Client: The target is a putative quinol monooxygenase from Vibrio: MSNINIIATLHTSAFSKESVRTAMKTVESLSRLEDGCIKYDLYEISEEFKGLPSTGGDFLVIETWKDQESLDRHAKSEHFLNLVSKFNEEELKITVQIINKLK

The site spans helices and adjoining loops. My starting antibody Fv is: VH: EVQLQESGTELVKPGASVKISCKASGYTFTDYLMHWVKQRPEQGLEWIGYIYPKDGEAKYNEKFKVKATLTADQSSSTAYMQLNSLTSEDSAVYFCKRRDFDPDTPDYWGQGTTLTVSS VL: DIELTQSPSSLSASLGGKVTITCKASQDIGGYVGWYQHKPGKGPRLLIHYTSRLQPGIPSRFRGSGSGRDYSFSISNLEGGDIATYYCLQDKSSYTFGGGTKLEIK

A model of the two together, with the target as the first chain:
Amino acid sequence: MSNINIIATLHTSAFSKESVRTAMKTVESLSRLEDGCIKYDLYEISEEFKGLPSTGGDFLVIETWKDQESLDRHAKSEHFLNLVSKFNEEELKITVQIINKLK
Amino acid sequence: EVQLQESGTELVKPGASVKISCKASGYTFTDYLMHWVKQRPEQGLEWIGYIYPKDGEAKYNEKFKVKATLTADQSSSTAYMQLNSLTSEDSAVYFCKRRDFDPDTPDYWGQGTTLTVSS
Amino acid sequence: DIELTQSPSSLSASLGGKVTITCKASQDIGGYVGWYQHKPGKGPRLLIHYTSRLQPGIPSRFRGSGSGRDYSFSISNLEGGDIATYYCLQDKSSYTFGGGTKLEIK
């Protein structure tokens, strides 16, 4: 049984970005208190680095969860469900990547 | 108290243009989208589009992309909708409304502007 | 474009009764459905957002449910003040209203 590492990328609109920032600070704080949450760190994605293509997005969360059960509880948490009910797809789109360190 | 005050009833001739206003008060005008909605008795409600007053960018329902032009004046906290090449199909009640991201905050709607297009 | 088919177009019911209105989307809208009440001479009033979440001050006799493409709205213990036209709205992307349901109470 190994930890689950996640990169979540948040795409916003100009009009939703500050509301999403505020909401995600709350989600970060509450997620860090969840049993089985090892890491939940929110970042703002910098604008372009000169000459390099961007993957896009406005915010990024680096997450580590103890196991699948812990991640499943997070997905059903009140703070996560409140987030997804507050913003529609134009206002917030979340893409998720499960990542593993290369050996 | 959030309030949206629309311009009064308009009676216009076919082929003309009209500009409907929506004056906002009780909140920071530039922080929220302003939506416009058309209401006809037989057709119900139709979304026209929105404008973001901070940057002046608008998004339109394709049906209204040629018919309507949305603008906003930050200094007067007023959103405008211009309707062009008016026909009898444009006779309707037009609402402005403020979108809110907080689910615990009610929507705010203007009182409606009645537009009658007749010769 | 996402279309909403709202049924029925009109309803008649008794005080204290229950009515149900349905809204079918042309594609999966992920629960991004609101329900509005519209009375003559007033602006529309949002009752429910995100399928089932009641707006503050809206009594629990108003209820929403559904998923995917299929959504329902019900009013229990009907009161005279519930006479109105009701609309579903999808706001997943762009905004589409259903055709409306005119409710009369005998």

Consultant: Every structure and outcome here is computed, and none has been confirmed by experiment. Numbering is sequential along each chain; H: and L: mark the heavy and light chains, and target residues have no prefix.

Client: H:R99 forms a salt bridge with E91. What would you expect from H:R99Y in the opening round?

Consultant: Expect much weaker binding. The variant has no reliable pose, but losing the charge pairing is a likely cause. The starting design remains the current lead.

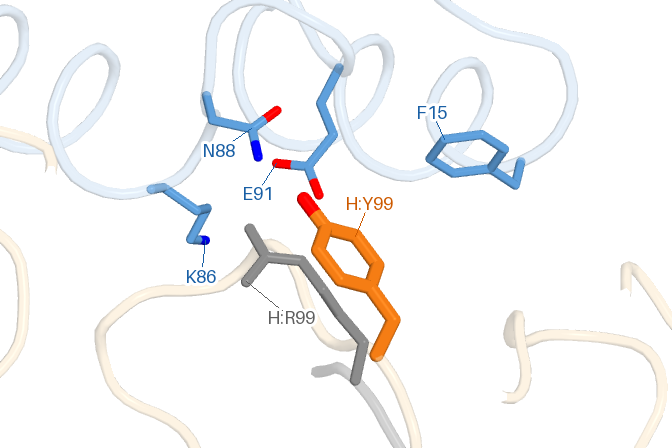
H:R99Y is overlaid on the earlier pose near F15, K86, N88 and E91, with the old side chain gray, the new orange and the target blue. Throughout, dashed lines are the polar contacts of just the one model drawn; the discussion ignores those that don't recur across predictions.

Client: H:L33 in CDR-H1 rests against F15. Is H:L33T going to bind worse?

Consultant: No, it is predicted to bind better and becomes the current lead. Threonine still meets F15, and L:Y95 gains a hydrogen bond to N88. A smaller side chain may let the surfaces settle together.

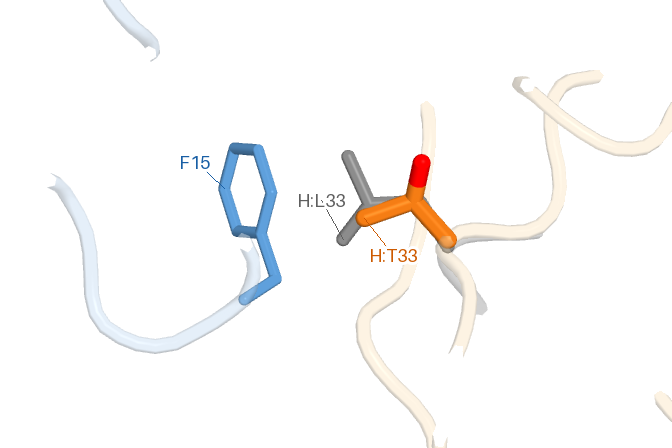
H:L33T is shown beside F15.

Client: L:Y32 in CDR-L1 hydrogen-bonds to the backbone of V84 and F87 and contacts N88. Does L:Y32F undermine that?

Consultant: Yes, predicted binding weakens. The ring touches F87 and N88, but the backbone bonds vanish with the hydroxyl, which probably explains the decline. The L:K92 salt bridge to E89 and the L:Y95 bond to N88 also go.

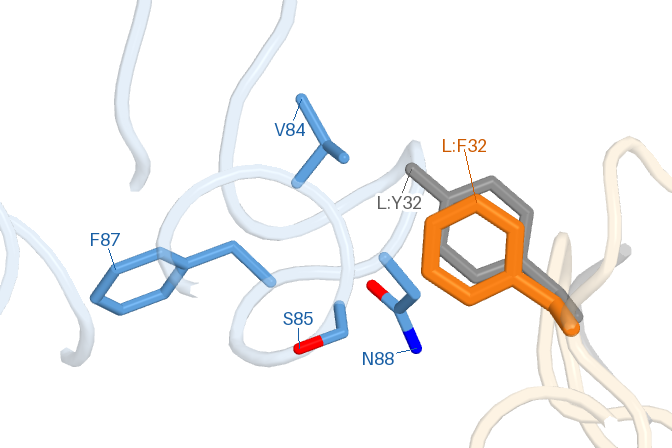
L:Y32F is shown with V84, S85, F87 and N88.

Client: H:D107 in CDR-H3 has no lasting target contact. Might H:D107E bind more poorly?

Consultant: No, it is expected to bind better, and the change is kept. Glutamate makes no steady contact either, but H:R99 gains a hydrogen bond to the K86 backbone, perhaps through a shift in the loop.

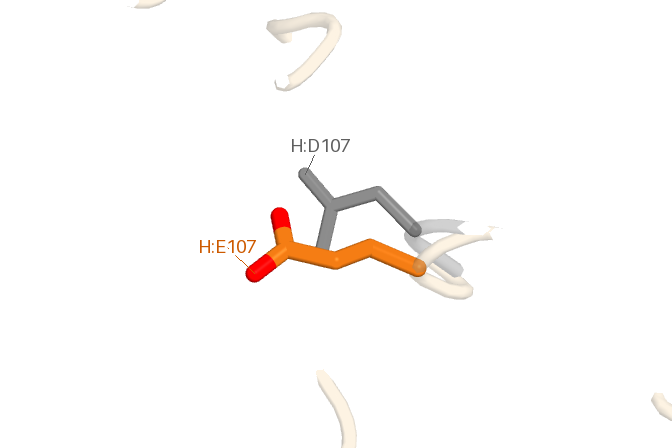
H:D107E is shown with no target residue close enough to draw.

Client: H:P103 lies against K86, and L:Y32 still holds the V84 and F87 backbone. Does H:P103F/L:Y32R improve or spoil binding?

Consultant: It improves predicted binding, and both changes join the current lead. Phenylalanine stays against K86, while arginine keeps the tyrosine's contacts and adds a bond to the S85 backbone. Its several hydrogen-bond donors plausibly suit these carbonyls, though neither change can be credited alone.

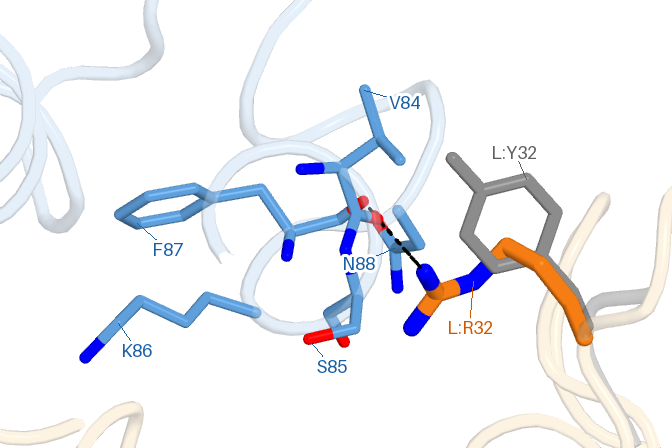
L:Y32R is shown along V84 through N88.

Client: H:Y50 in CDR-H2 contacts F15 and E90, hydrogen-bonding to the latter. What would you expect from H:Y50E?

Consultant: Expect far weaker binding. Glutamate gives up the aromatic packing and puts a negative charge near E90, where repulsion is likely. L:R53 also loses contact with S85.

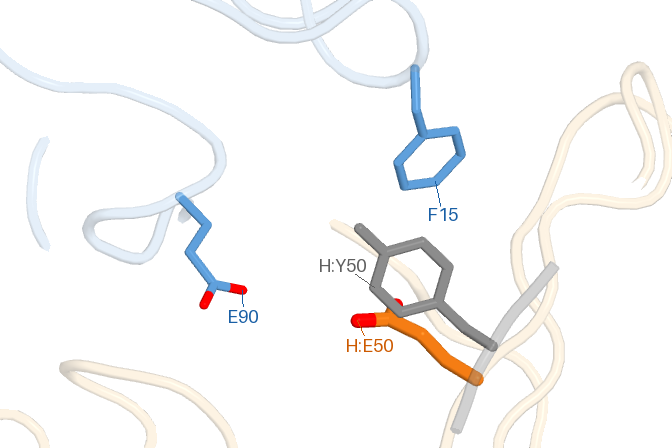
H:Y50E is shown with F15 and E90.

Client: H:F101 in CDR-H3 nestles among F15, S16, S19, F87 and E91. Is H:F101D going to bind worse?

Consultant: Yes, far worse in the prediction. No dependable pose emerges, but a small acid presumably makes a poor substitute for a ring beside two phenylalanines and a glutamate.

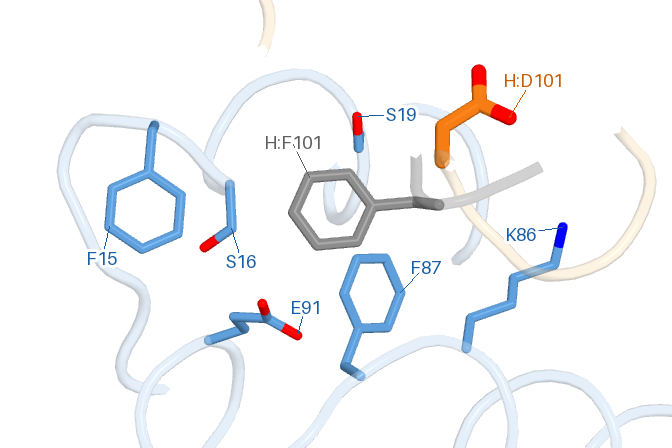
H:F101D is overlaid on the earlier pose among F15, S16, S19, F87 and E91.

Client: H:R99 holds E91 and the K86 backbone, while L:K92 in CDR-L3 pairs with E89. Does H:R99N/L:K92V undermine the current lead?

Consultant: Yes, modelled binding falls sharply. Asparagine only grazes E91, and L:Y95 loses its N88 bond. Valine touches E89 and bonds to it backbone to backbone. Removing two salt bridges probably drives the loss, but this round cannot apportion it.

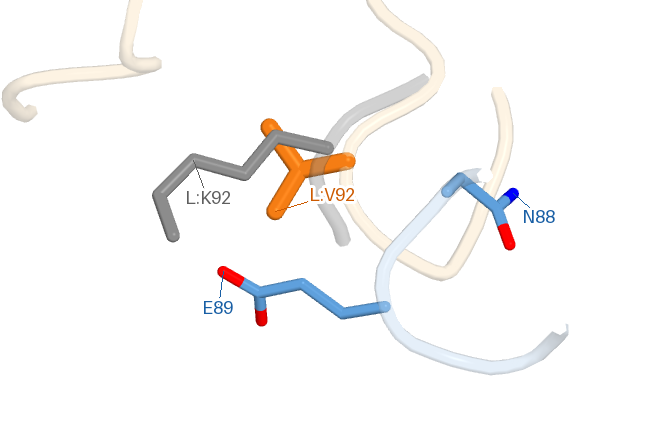
L:K92V is shown with N88 and E89.

Client: L:Y50 in CDR-L2 leans on V84 and S85. Might L:Y50E bind more poorly?

Consultant: Yes, much poorer binding is expected. Glutamate retains only S85, and L:R53 loses both its S85 contact and its salt bridge with E78. The acid may cover the helix less well and draw that arginine away.

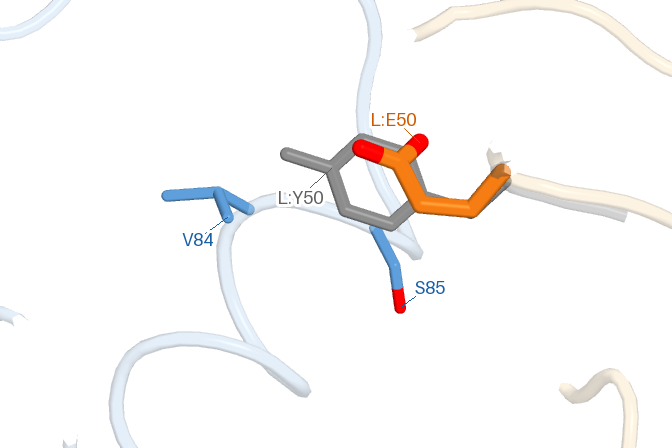
L:Y50E is shown with V84 and S85.

Client: Besides those contacts, L:R53 hydrogen-bonds to N82, whereas H:D31 has no steady partner. Does H:D31N/L:R53N help or harm binding?

Consultant: It harms predicted binding. H:N31 merely brushes F15, L:N53 hardly reaches S85, and L:R32 loses its S85 bond. Giving up the arginine's reach and charge is a plausible cause, though either change could contribute.

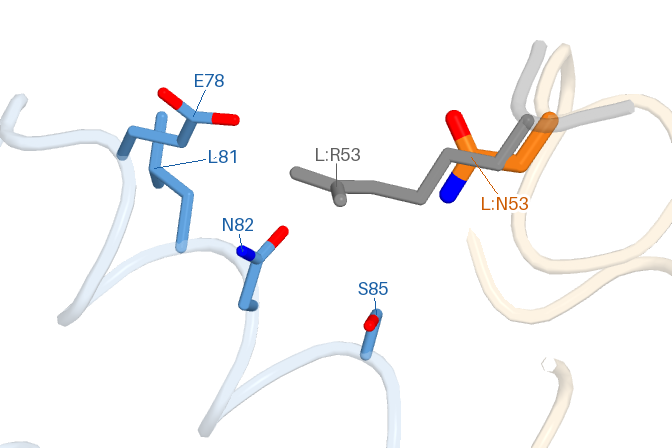
L:R53N is shown with E78, L81, N82 and S85.

Client: H:T33 sits against F15. What would you expect from H:T33M?

Consultant: Expect much weaker binding. Methionine still touches F15, but H:Y50 no longer does, and L:R53 leaves S85. Since threonine also outperforms leucine, larger side chains may crowd this spot.

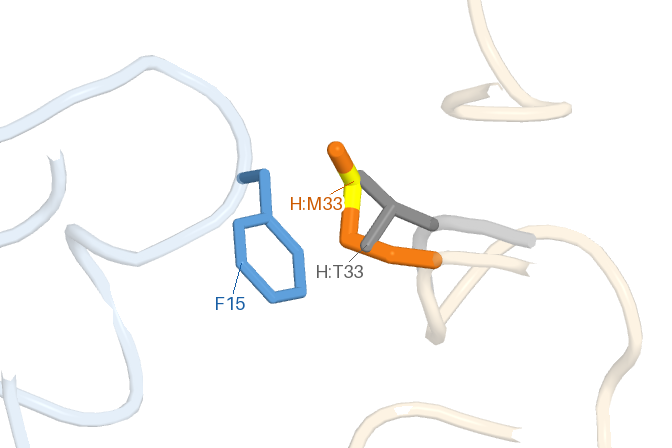
H:T33M is shown beside F15.

Client: Returning to H:R99 and its hold on E91 and K86, is H:R99V going to bind worse?

Consultant: Yes, it is predicted to be far worse. Valine makes no lasting target contact. Like tyrosine and asparagine, it lacks the positive charge that E91 appears to call for.

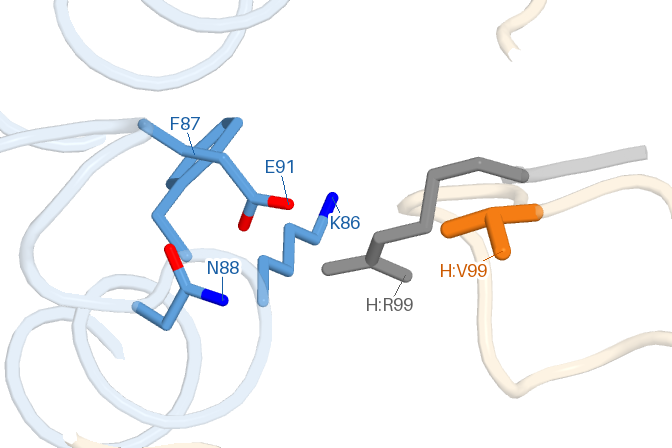
H:R99V is shown with K86, F87, N88 and E91.

Client: H:F101 spans the patch from F15 to F87, and L:Y95 hydrogen-bonds to N88. Does H:F101I/L:Y95F undermine the current lead?

Consultant: Yes, computed binding drops steeply. Isoleucine contacts K86, F87 and E91 but misses F15, S16 and S19, while L:F95 only skims N88. H:R99 loses its K86 bond and L:R53 its E78 bridge, although L:K92 gains a backbone bond to E89. The missing ring and missing hydroxyl may both matter.

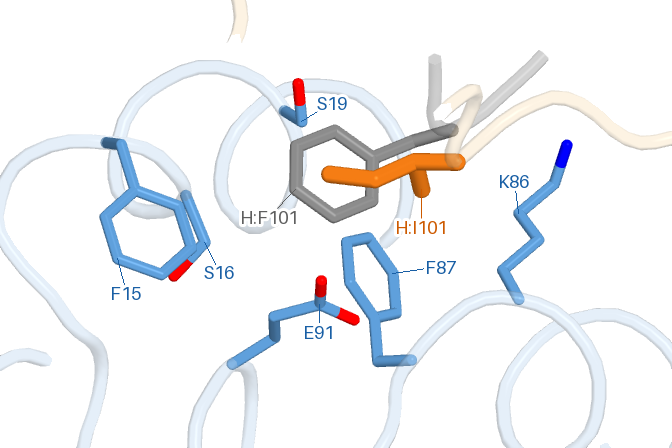
H:F101I is shown among F15, S16, S19, K86, F87 and E91.

Client: L:D91 hydrogen-bonds to N88 through its own backbone. Does L:D91N improve or spoil binding?

Consultant: Seemingly neither: predicted binding is about equal, so the current lead stands. Asparagine scarcely meets N88, and the bonds from L:R32 to S85 and L:R53 to N82 disappear. The contacts do not explain why this is tolerated.

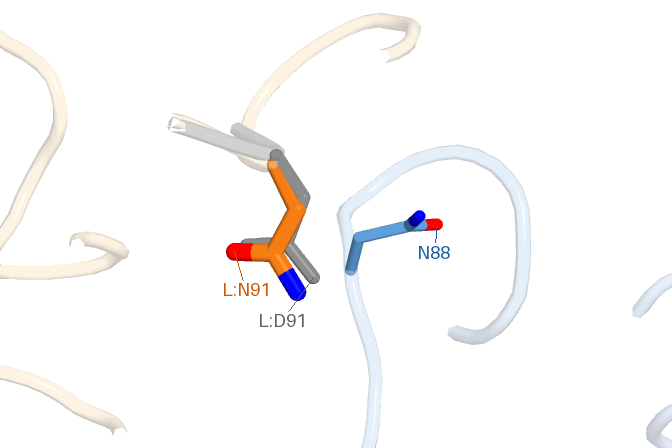
L:D91N is shown beside N88.

Client: H:Y52 lies on A14 and F15, and H:F101 also reaches F15 within its broad patch. What would you expect from H:Y52F/H:F101Y?

Consultant: Expect weaker binding. H:F52 keeps both contacts, whereas H:Y101 retains S19, F87 and E91 but loses F15 and S16. The added hydroxyl may displace the ring, though the two changes are not tested separately.

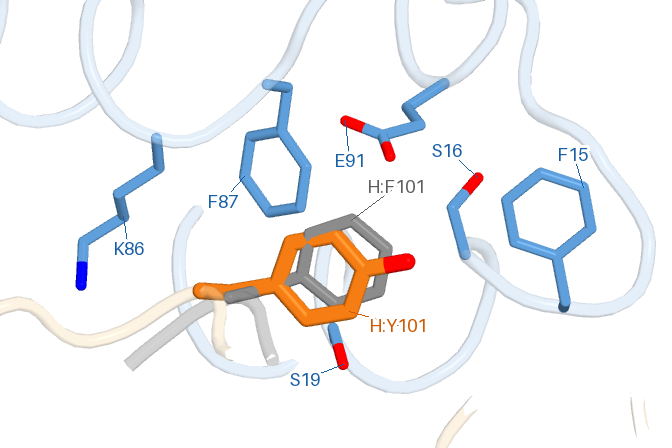
H:F101Y is shown among F15, S16, S19, F87 and E91.

Client: H:D31 in CDR-H1 has no regular contact with the target. Might H:D31L bind more poorly?

Consultant: Yes, poorer binding is expected. Leucine only grazes F15, and L:R53 loses its S85 contact. These shifts offer no clear explanation.

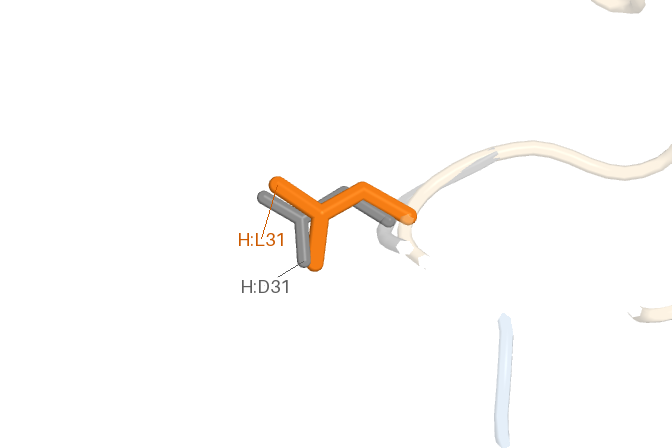
H:D31L is shown with no target residue in drawing range.

Client: Which design is best overall?

Consultant: The one carrying H:L33T/H:P103F/H:D107E/L:Y32R. It is predicted to bind far better than the start, with a confidently modelled interface: VH: EVQLQESGTELVKPGASVKISCKASGYTFTDYTMHWVKQRPEQGLEWIGYIYPKDGEAKYNEKFKVKATLTADQSSSTAYMQLNSLTSEDSAVYFCKRRDFDFDTPEYWGQGTTLTVSS VL: DIELTQSPSSLSASLGGKVTITCKASQDIGGRVGWYQHKPGKGPRLLIHYTSRLQPGIPSRFRGSGSGRDYSFSISNLEGGDIATYYCLQDKSSYTFGGGTKLEIK

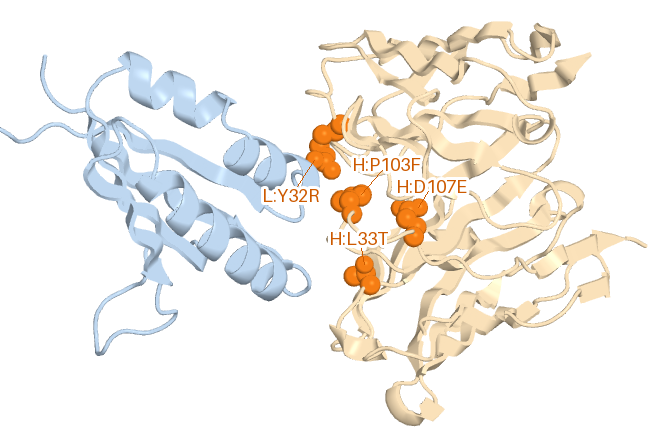
The whole complex shows the target in pale blue, the binder in pale orange and the changed side chains as orange spheres.

Client: What does this target want from a binder?

Consultant: The predictions favor positive side chains facing its acids, most clearly H:R99 at E91, and probably L:K92 at E89 and L:R53 at E78. Around F15 they favor aromatic rings at H:F101, H:Y50 and H:Y52, with a small neighbor at H:T33. The backbone from V84 to F87 suits hydrogen-bond donors such as L:R32, while L:Y50 covers V84 and S85, H:F103 meets K86 and L:Y95 bonds to N88. H:E107 seems to help indirectly.

They argue against acids replacing the rings at H:Y50, L:Y50 or H:F101, a neutral residue replacing H:R99, extra bulk at H:T33, leucine at H:D31, or a side chain that cannot donate hydrogen bonds in place of L:R32.